Editing a minibinder against a halobacterial PilT domain protein

The target is the PilT protein domain protein from Halobacteria.

Target sequence: MMFVETDFLLALAKDDDWLQERAVAAVDGYETLETSLVALAEFLAVSDRYEFDRTRAMADLLDIVTVTDEEKQIALKAAKYQDEEGATAFDAVHAATVETKRLRILASDHIYDDLDIDRVALEPPEDERP

Starting binder sequence: SKEEEVERIVAGYKRGMERRSVGEAERAVRALERALEEGEGYTKVEKARMMHLLKKARRFLEEAAAAQ

Every structure and every effect on binding described here comes from computation, with no experiment behind it.

What happens when the binder takes the edit E to D at position 46, in its third helix? The modelled interface deteriorates sharply, and the starting design remains the baseline, the best design so far. E46 forms a salt bridge with target R56 and sits near the like charge of target D60. Aspartate keeps the charge on a shorter side chain, yet the variant has no reliable predicted placement, so reach may matter in this setting.

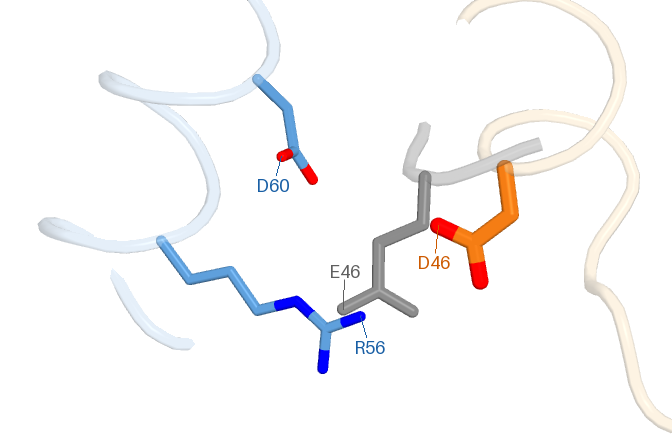
E to D at position 46, with the old side chain gray, the new one orange, and target R56 and D60 blue. In every panel, a dashed line is a polar contact in that particular model; some don't hold up in repeat predictions, and the text doesn't count them.

How does L to I at position 53, further along that helix, fare? It underperforms badly in silico. Binder L53 only grazes target D63, and that contact does not explain why the variant cannot be placed with confidence. Isoleucine branches next to the backbone, which may suit the helix less well.

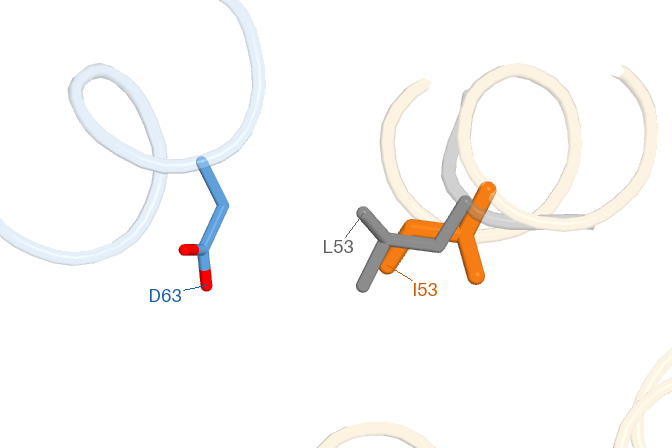
L to I at position 53, beside target D63.

What does R to K at position 49 do? The modelled interface deteriorates severely. From the third helix, binder R49 lies against target D60, D63 and I64 and forms salt bridges with both aspartates. With lysine, no dependable complex emerges, perhaps because its amine cannot span the acids as arginine's broad guanidinium group does.

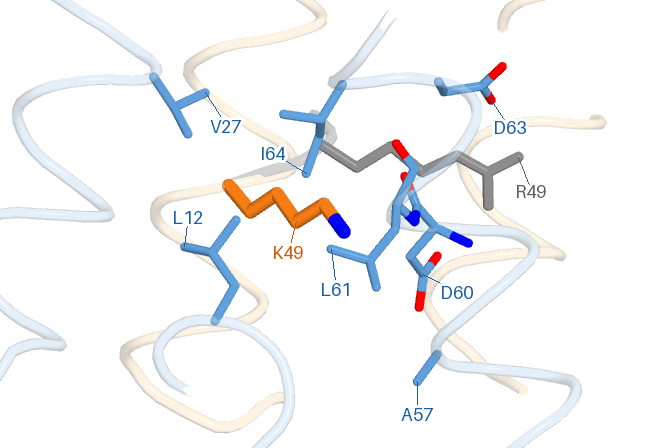
R to K at position 49, overlaid on the earlier design's pose, with target residues including D60, D63 and I64.

What follows from A to V at position 48, also in the third helix? This design far outperforms the baseline in silico and replaces it. Binder A48 hardly reaches target V27 and I64, whereas valine nestles against both and against target V24, probably filling space over a hydrophobic patch.

Other contacts shift too. Binder K55 trades a hydrogen bond to the backbone of target V27 for a salt bridge with target D28, and binder E46 now leans on target R56. Binder E3 loses its salt bridge with R56 and comes near target D53, while binder K44 stops packing against target Q20.

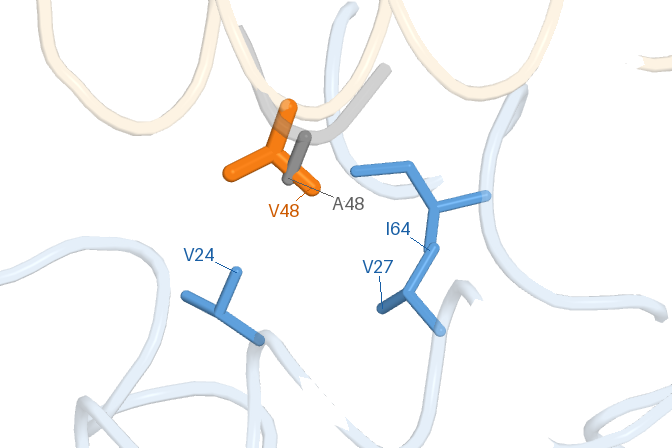
A to V at position 48, with target V24, V27 and I64.

With V48 carried forward, what comes of V to N at position 45, a helical turn earlier? The variant underperforms by a wide margin in silico. Binder V45 rests on target L12 and D60, while the asparagine variant has no convincing docked arrangement. A polar amide is probably a poor partner for the target's leucine.

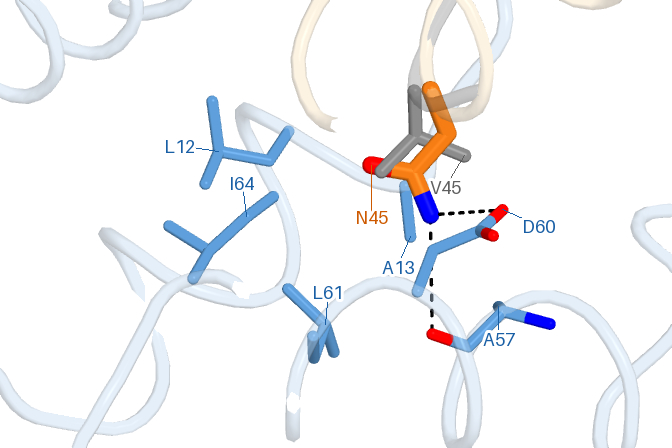
V to N at position 45, among target residues including L12, D60 and L61.

Does E to Q at position 3, in the first helix, make a difference? The modelled interface is essentially unchanged, and the baseline keeps E3. Glutamine preserves the packing against target R56 and removes a negative charge near target D53, which suggests that this repulsion costs little.

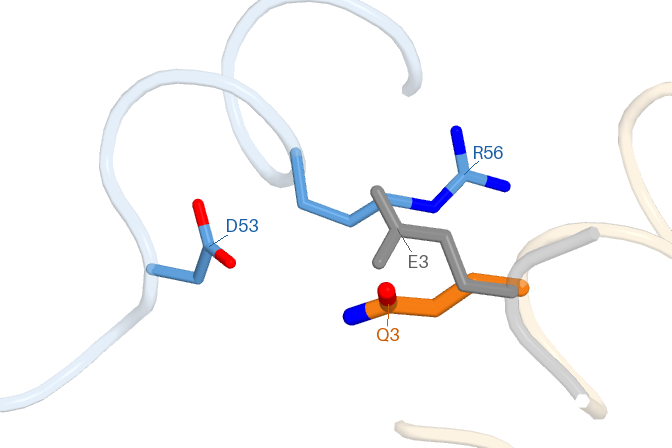
E to Q at position 3, with target D53 and R56.

What is the effect of K to T at position 44, early in the third helix? The modelled interface improves, and T44 joins the baseline. Binder K44 makes hydrogen bonds to target Q20 and the backbone of target D15. Threonine gives these up and packs against Q20 instead. Binder V45 also gains contact with target L61, while binder E46 no longer packs against target R56. The compact side chain may let this end of the helix settle more snugly.

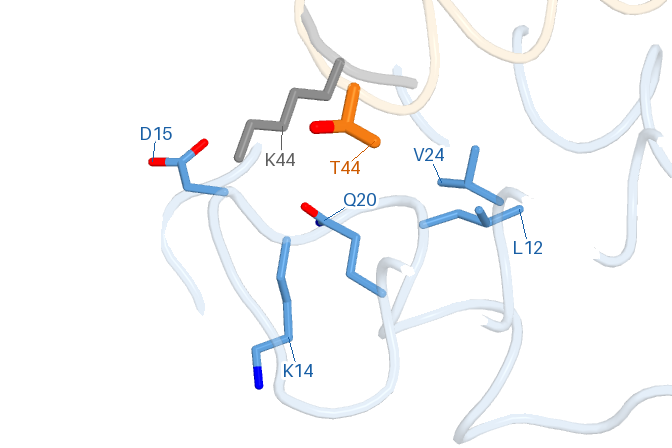
K to T at position 44, with target residues including D15 and Q20.

How does the binder respond to H to Y at position 52? It underperforms the baseline in silico. In the third helix, binder H52 touches target V27, and tyrosine extends that contact to target D63 and I64. The contacts alone do not explain the loss, though the larger ring may be an awkward fit.

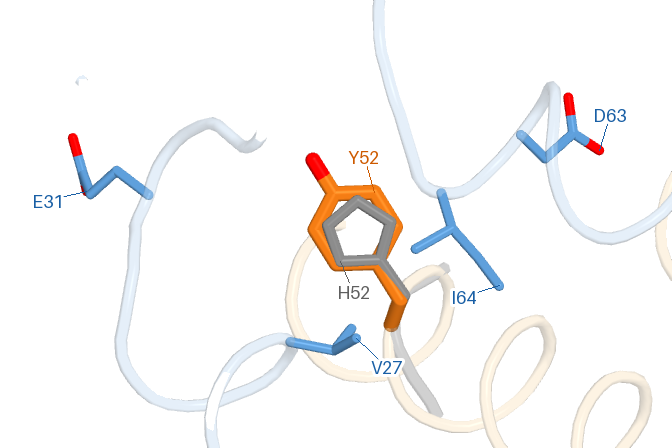
H to Y at position 52, with target V27, E31, D63 and I64.

What does R to K at position 49 do now that V48 and T44 are in place? Again the modelled interface deteriorates sharply. Arginine's packing and its salt bridges to target D60 and D63 give way to an uncertain placement of the binder. Both rounds suggest that positive charge alone is not enough here.

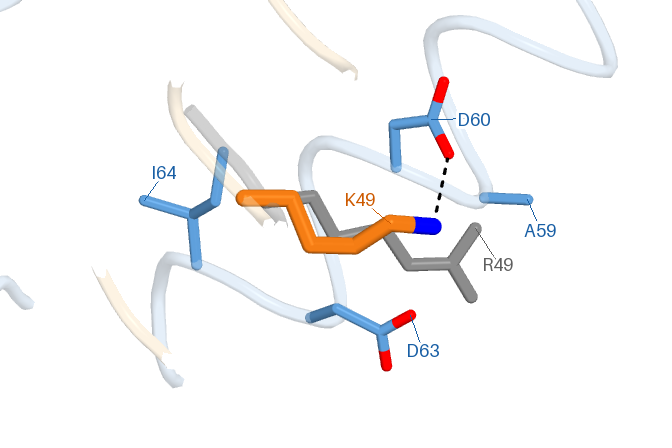
R to K at position 49, with target A59, D60, D63 and I64.

What about V to Y at position 45? It underperforms heavily in silico. Binder V45 now sits against target L12, A13, D60 and L61, with a hydrogen bond between its backbone and that of L12. The tyrosine variant yields no trustworthy complex, plausibly because the ring is too large for this site.

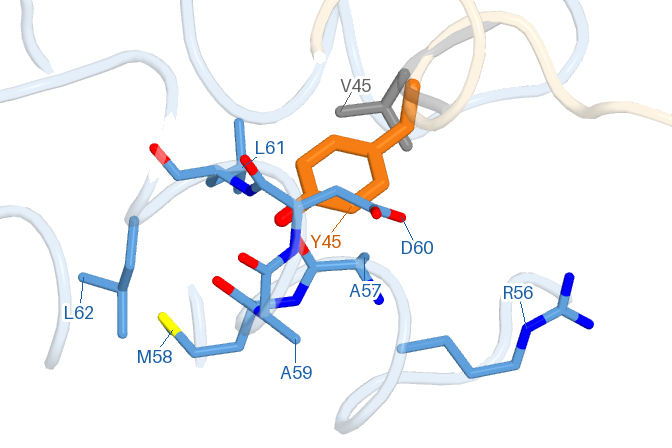
V to Y at position 45, overlaid on the earlier design's pose, with target R56 through L62.

Where does V to I at position 48 lead? The modelled interface deteriorates greatly. Isoleucine keeps valine's contacts with target V24, V27 and I64 and adds target L12, but binder T44 loses its packing against target Q20. The extra carbon may nudge the helix away from its preferred seat.

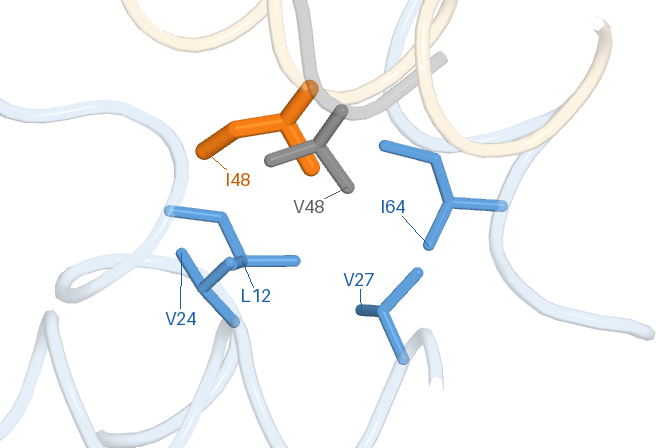
V to I at position 48, with target L12, V24, V27 and I64.

What does L to N at position 53 bring? The design underperforms markedly in silico. Asparagine turns leucine's faint contact with target D63 into a hydrogen bond, so the contacts do not account for the result. Like isoleucine, asparagine favors a helix less than leucine does, and binder L53 may mainly support the binder's own fold.

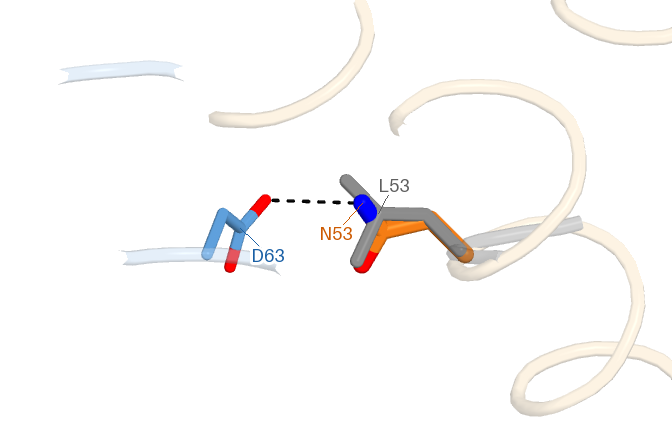
L to N at position 53, beside target D63.

How does E to D at position 46 fare on the present baseline? This time it outperforms in silico, and D46 is carried forward. Aspartate retains the salt bridge with target R56 and, although still near the like charge of target D60, gains a hydrogen bond to it through the binder's backbone. The backbone of binder G41, in a loop, also forms a hydrogen bond to R56, and binder V45 reaches target A57.

The same edit fares very poorly in the first round. The shorter acid may allow a closer approach once V48 and T44 are present, but no round separates their parts in this reversal.

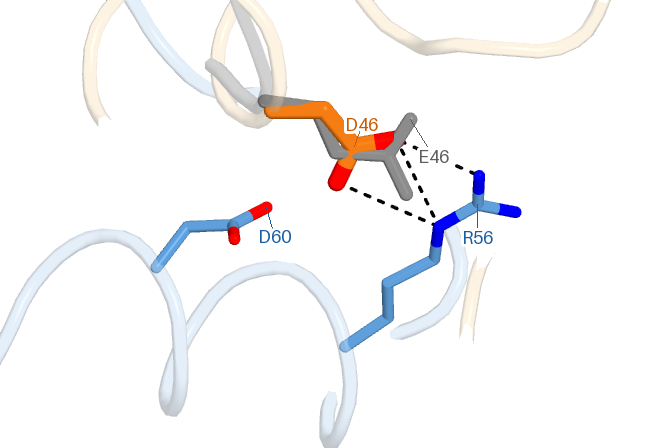
E to D at position 46, with target R56 and D60.

With D46 in the binder, what happens on making V to I at position 48? The modelled interface deteriorates, though less steeply than before. Isoleucine again adds target L12 to valine's contacts, and binder T44 again parts from target Q20. The repeated pattern supports the idea that valine is the best-fitting size tried here.

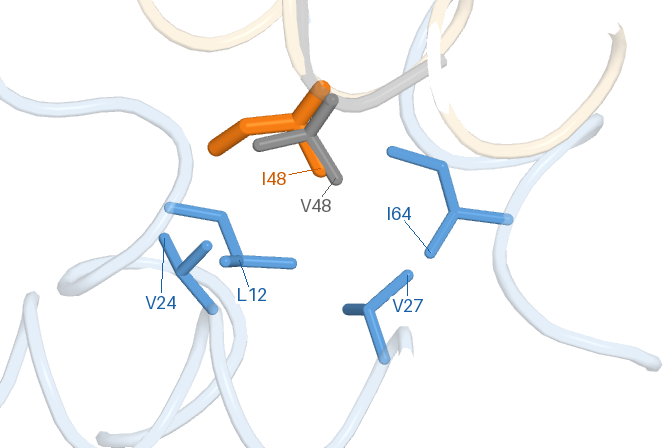
V to I at position 48, among target L12, V24, V27 and I64.

What comes of Y to L at position 42, in the loop before the third helix? The variant underperforms severely in silico. Either side chain only brushes target R56, leaving the result unexplained by contacts. The tyrosine might help shape the binder's loop.

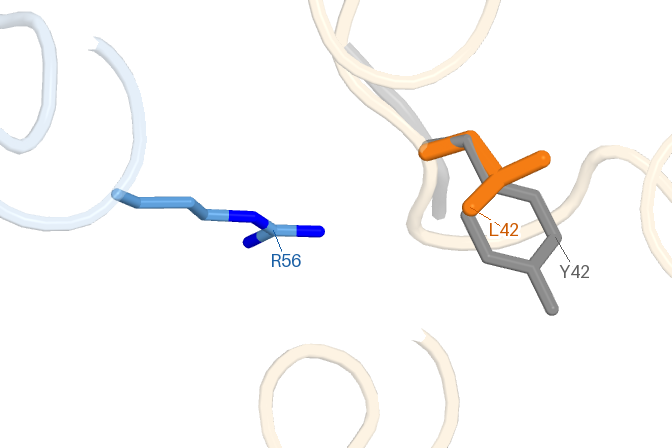
Y to L at position 42, beside target R56.

How does T to R at position 44 turn out? The modelled interface deteriorates by a large margin. Arginine keeps threonine's contact with target Q20 and adds hydrogen bonds to the backbone of target L12 and K14. However, binder V45 loses target L12 and A13, and binder V48 loses target V24. As with lysine here, a long side chain seems to gain polar contacts at the expense of neighboring hydrophobic packing.

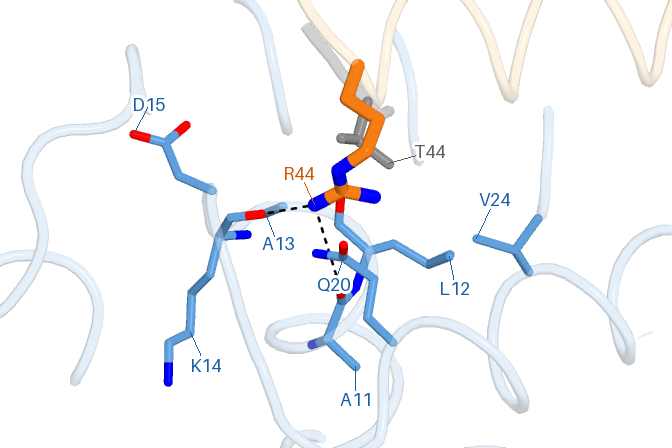
T to R at position 44, with target residues including L12, K14 and Q20.

What does V to N at position 45 do between T44 and D46 of the binder? It underperforms in silico, less drastically than in its earlier round. Asparagine holds on to target L12, A13, D60 and L61, and replaces packing against target A57 with a hydrogen bond to its backbone. That bond probably does not repay the cost of taking an amide out of water.

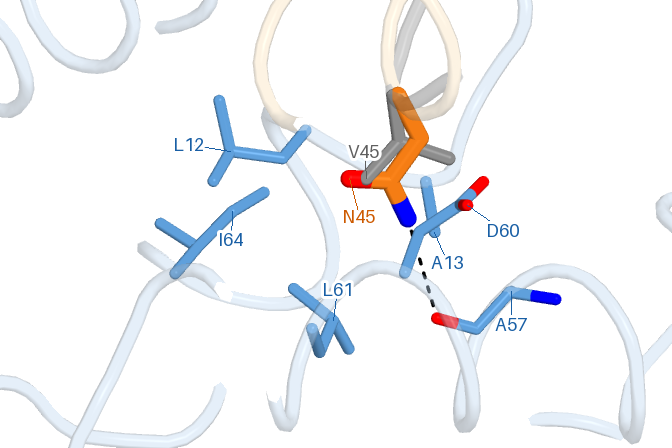
V to N at position 45, with target residues including L12, A13, A57 and L61.

What is the effect of K to S at position 2, in the first helix? The modelled interface deteriorates, so K2 stays. The lysine scarcely meets target R56, while serine forms a hydrogen bond with it. The contacts offer no clear reason for the loss, although serine's weaker preference for helices could contribute.

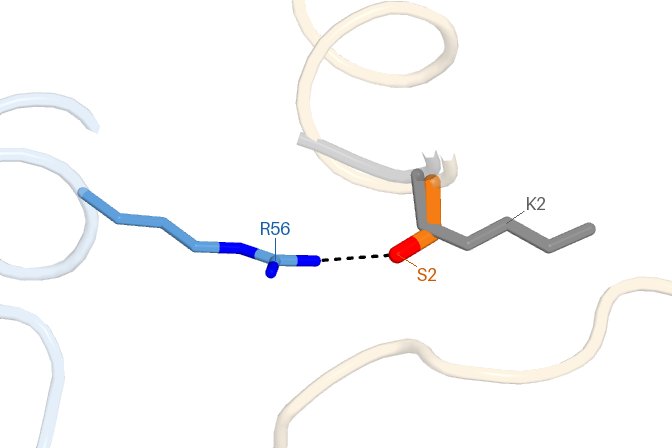
K to S at position 2, beside target R56.

The best design overall combines A to V at position 48, K to T at position 44 and E to D at position 46. It far outperforms the starting design in silico, and its interface is predicted with confidence.

Final binder sequence: SKEEEVERIVAGYKRGMERRSVGEAERAVRALERALEEGEGYTTVDKVRMMHLLKKARRFLEEAAAAQ

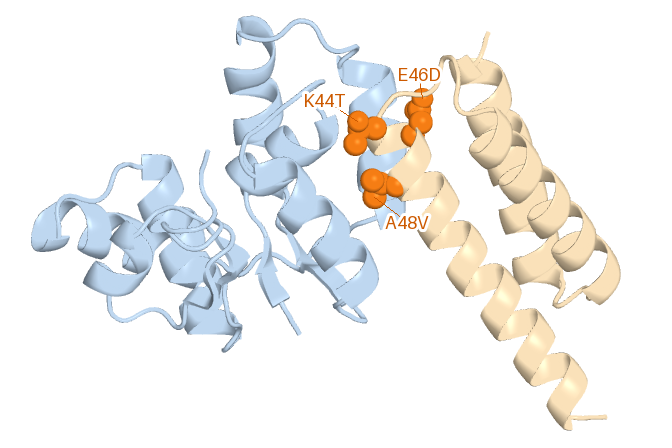
The whole final complex, with the target pale blue, the binder pale orange and the side chains that differ from the start as orange spheres.

The predictions favor a binder whose third helix lays compact hydrophobic side chains on the target: valine at position 45 against target L12, A13, A57 and L61, and valine at position 48 against target V24, V27 and I64. Beside them, they favor arginine at position 49 to bridge target D60 and D63, and a small threonine at position 44 against target Q20. With V48 and T44 present, aspartate is the preferred acid at position 46, facing target R56. Histidine at position 52 covers target V27. Binder K14, K55 and R59 pair with target D63, D28 and E31 respectively, though no round tests them.

The predictions disfavor a polar or bulky residue at binder position 45, a smaller or larger one than valine at 48, long basic side chains at 44, lysine at 49 and tyrosine at 52. They also favor keeping binder K2, Y42 and L53, despite how little these touch the target, and they caution against adding a hydrogen bond at the cost of hydrophobic fit.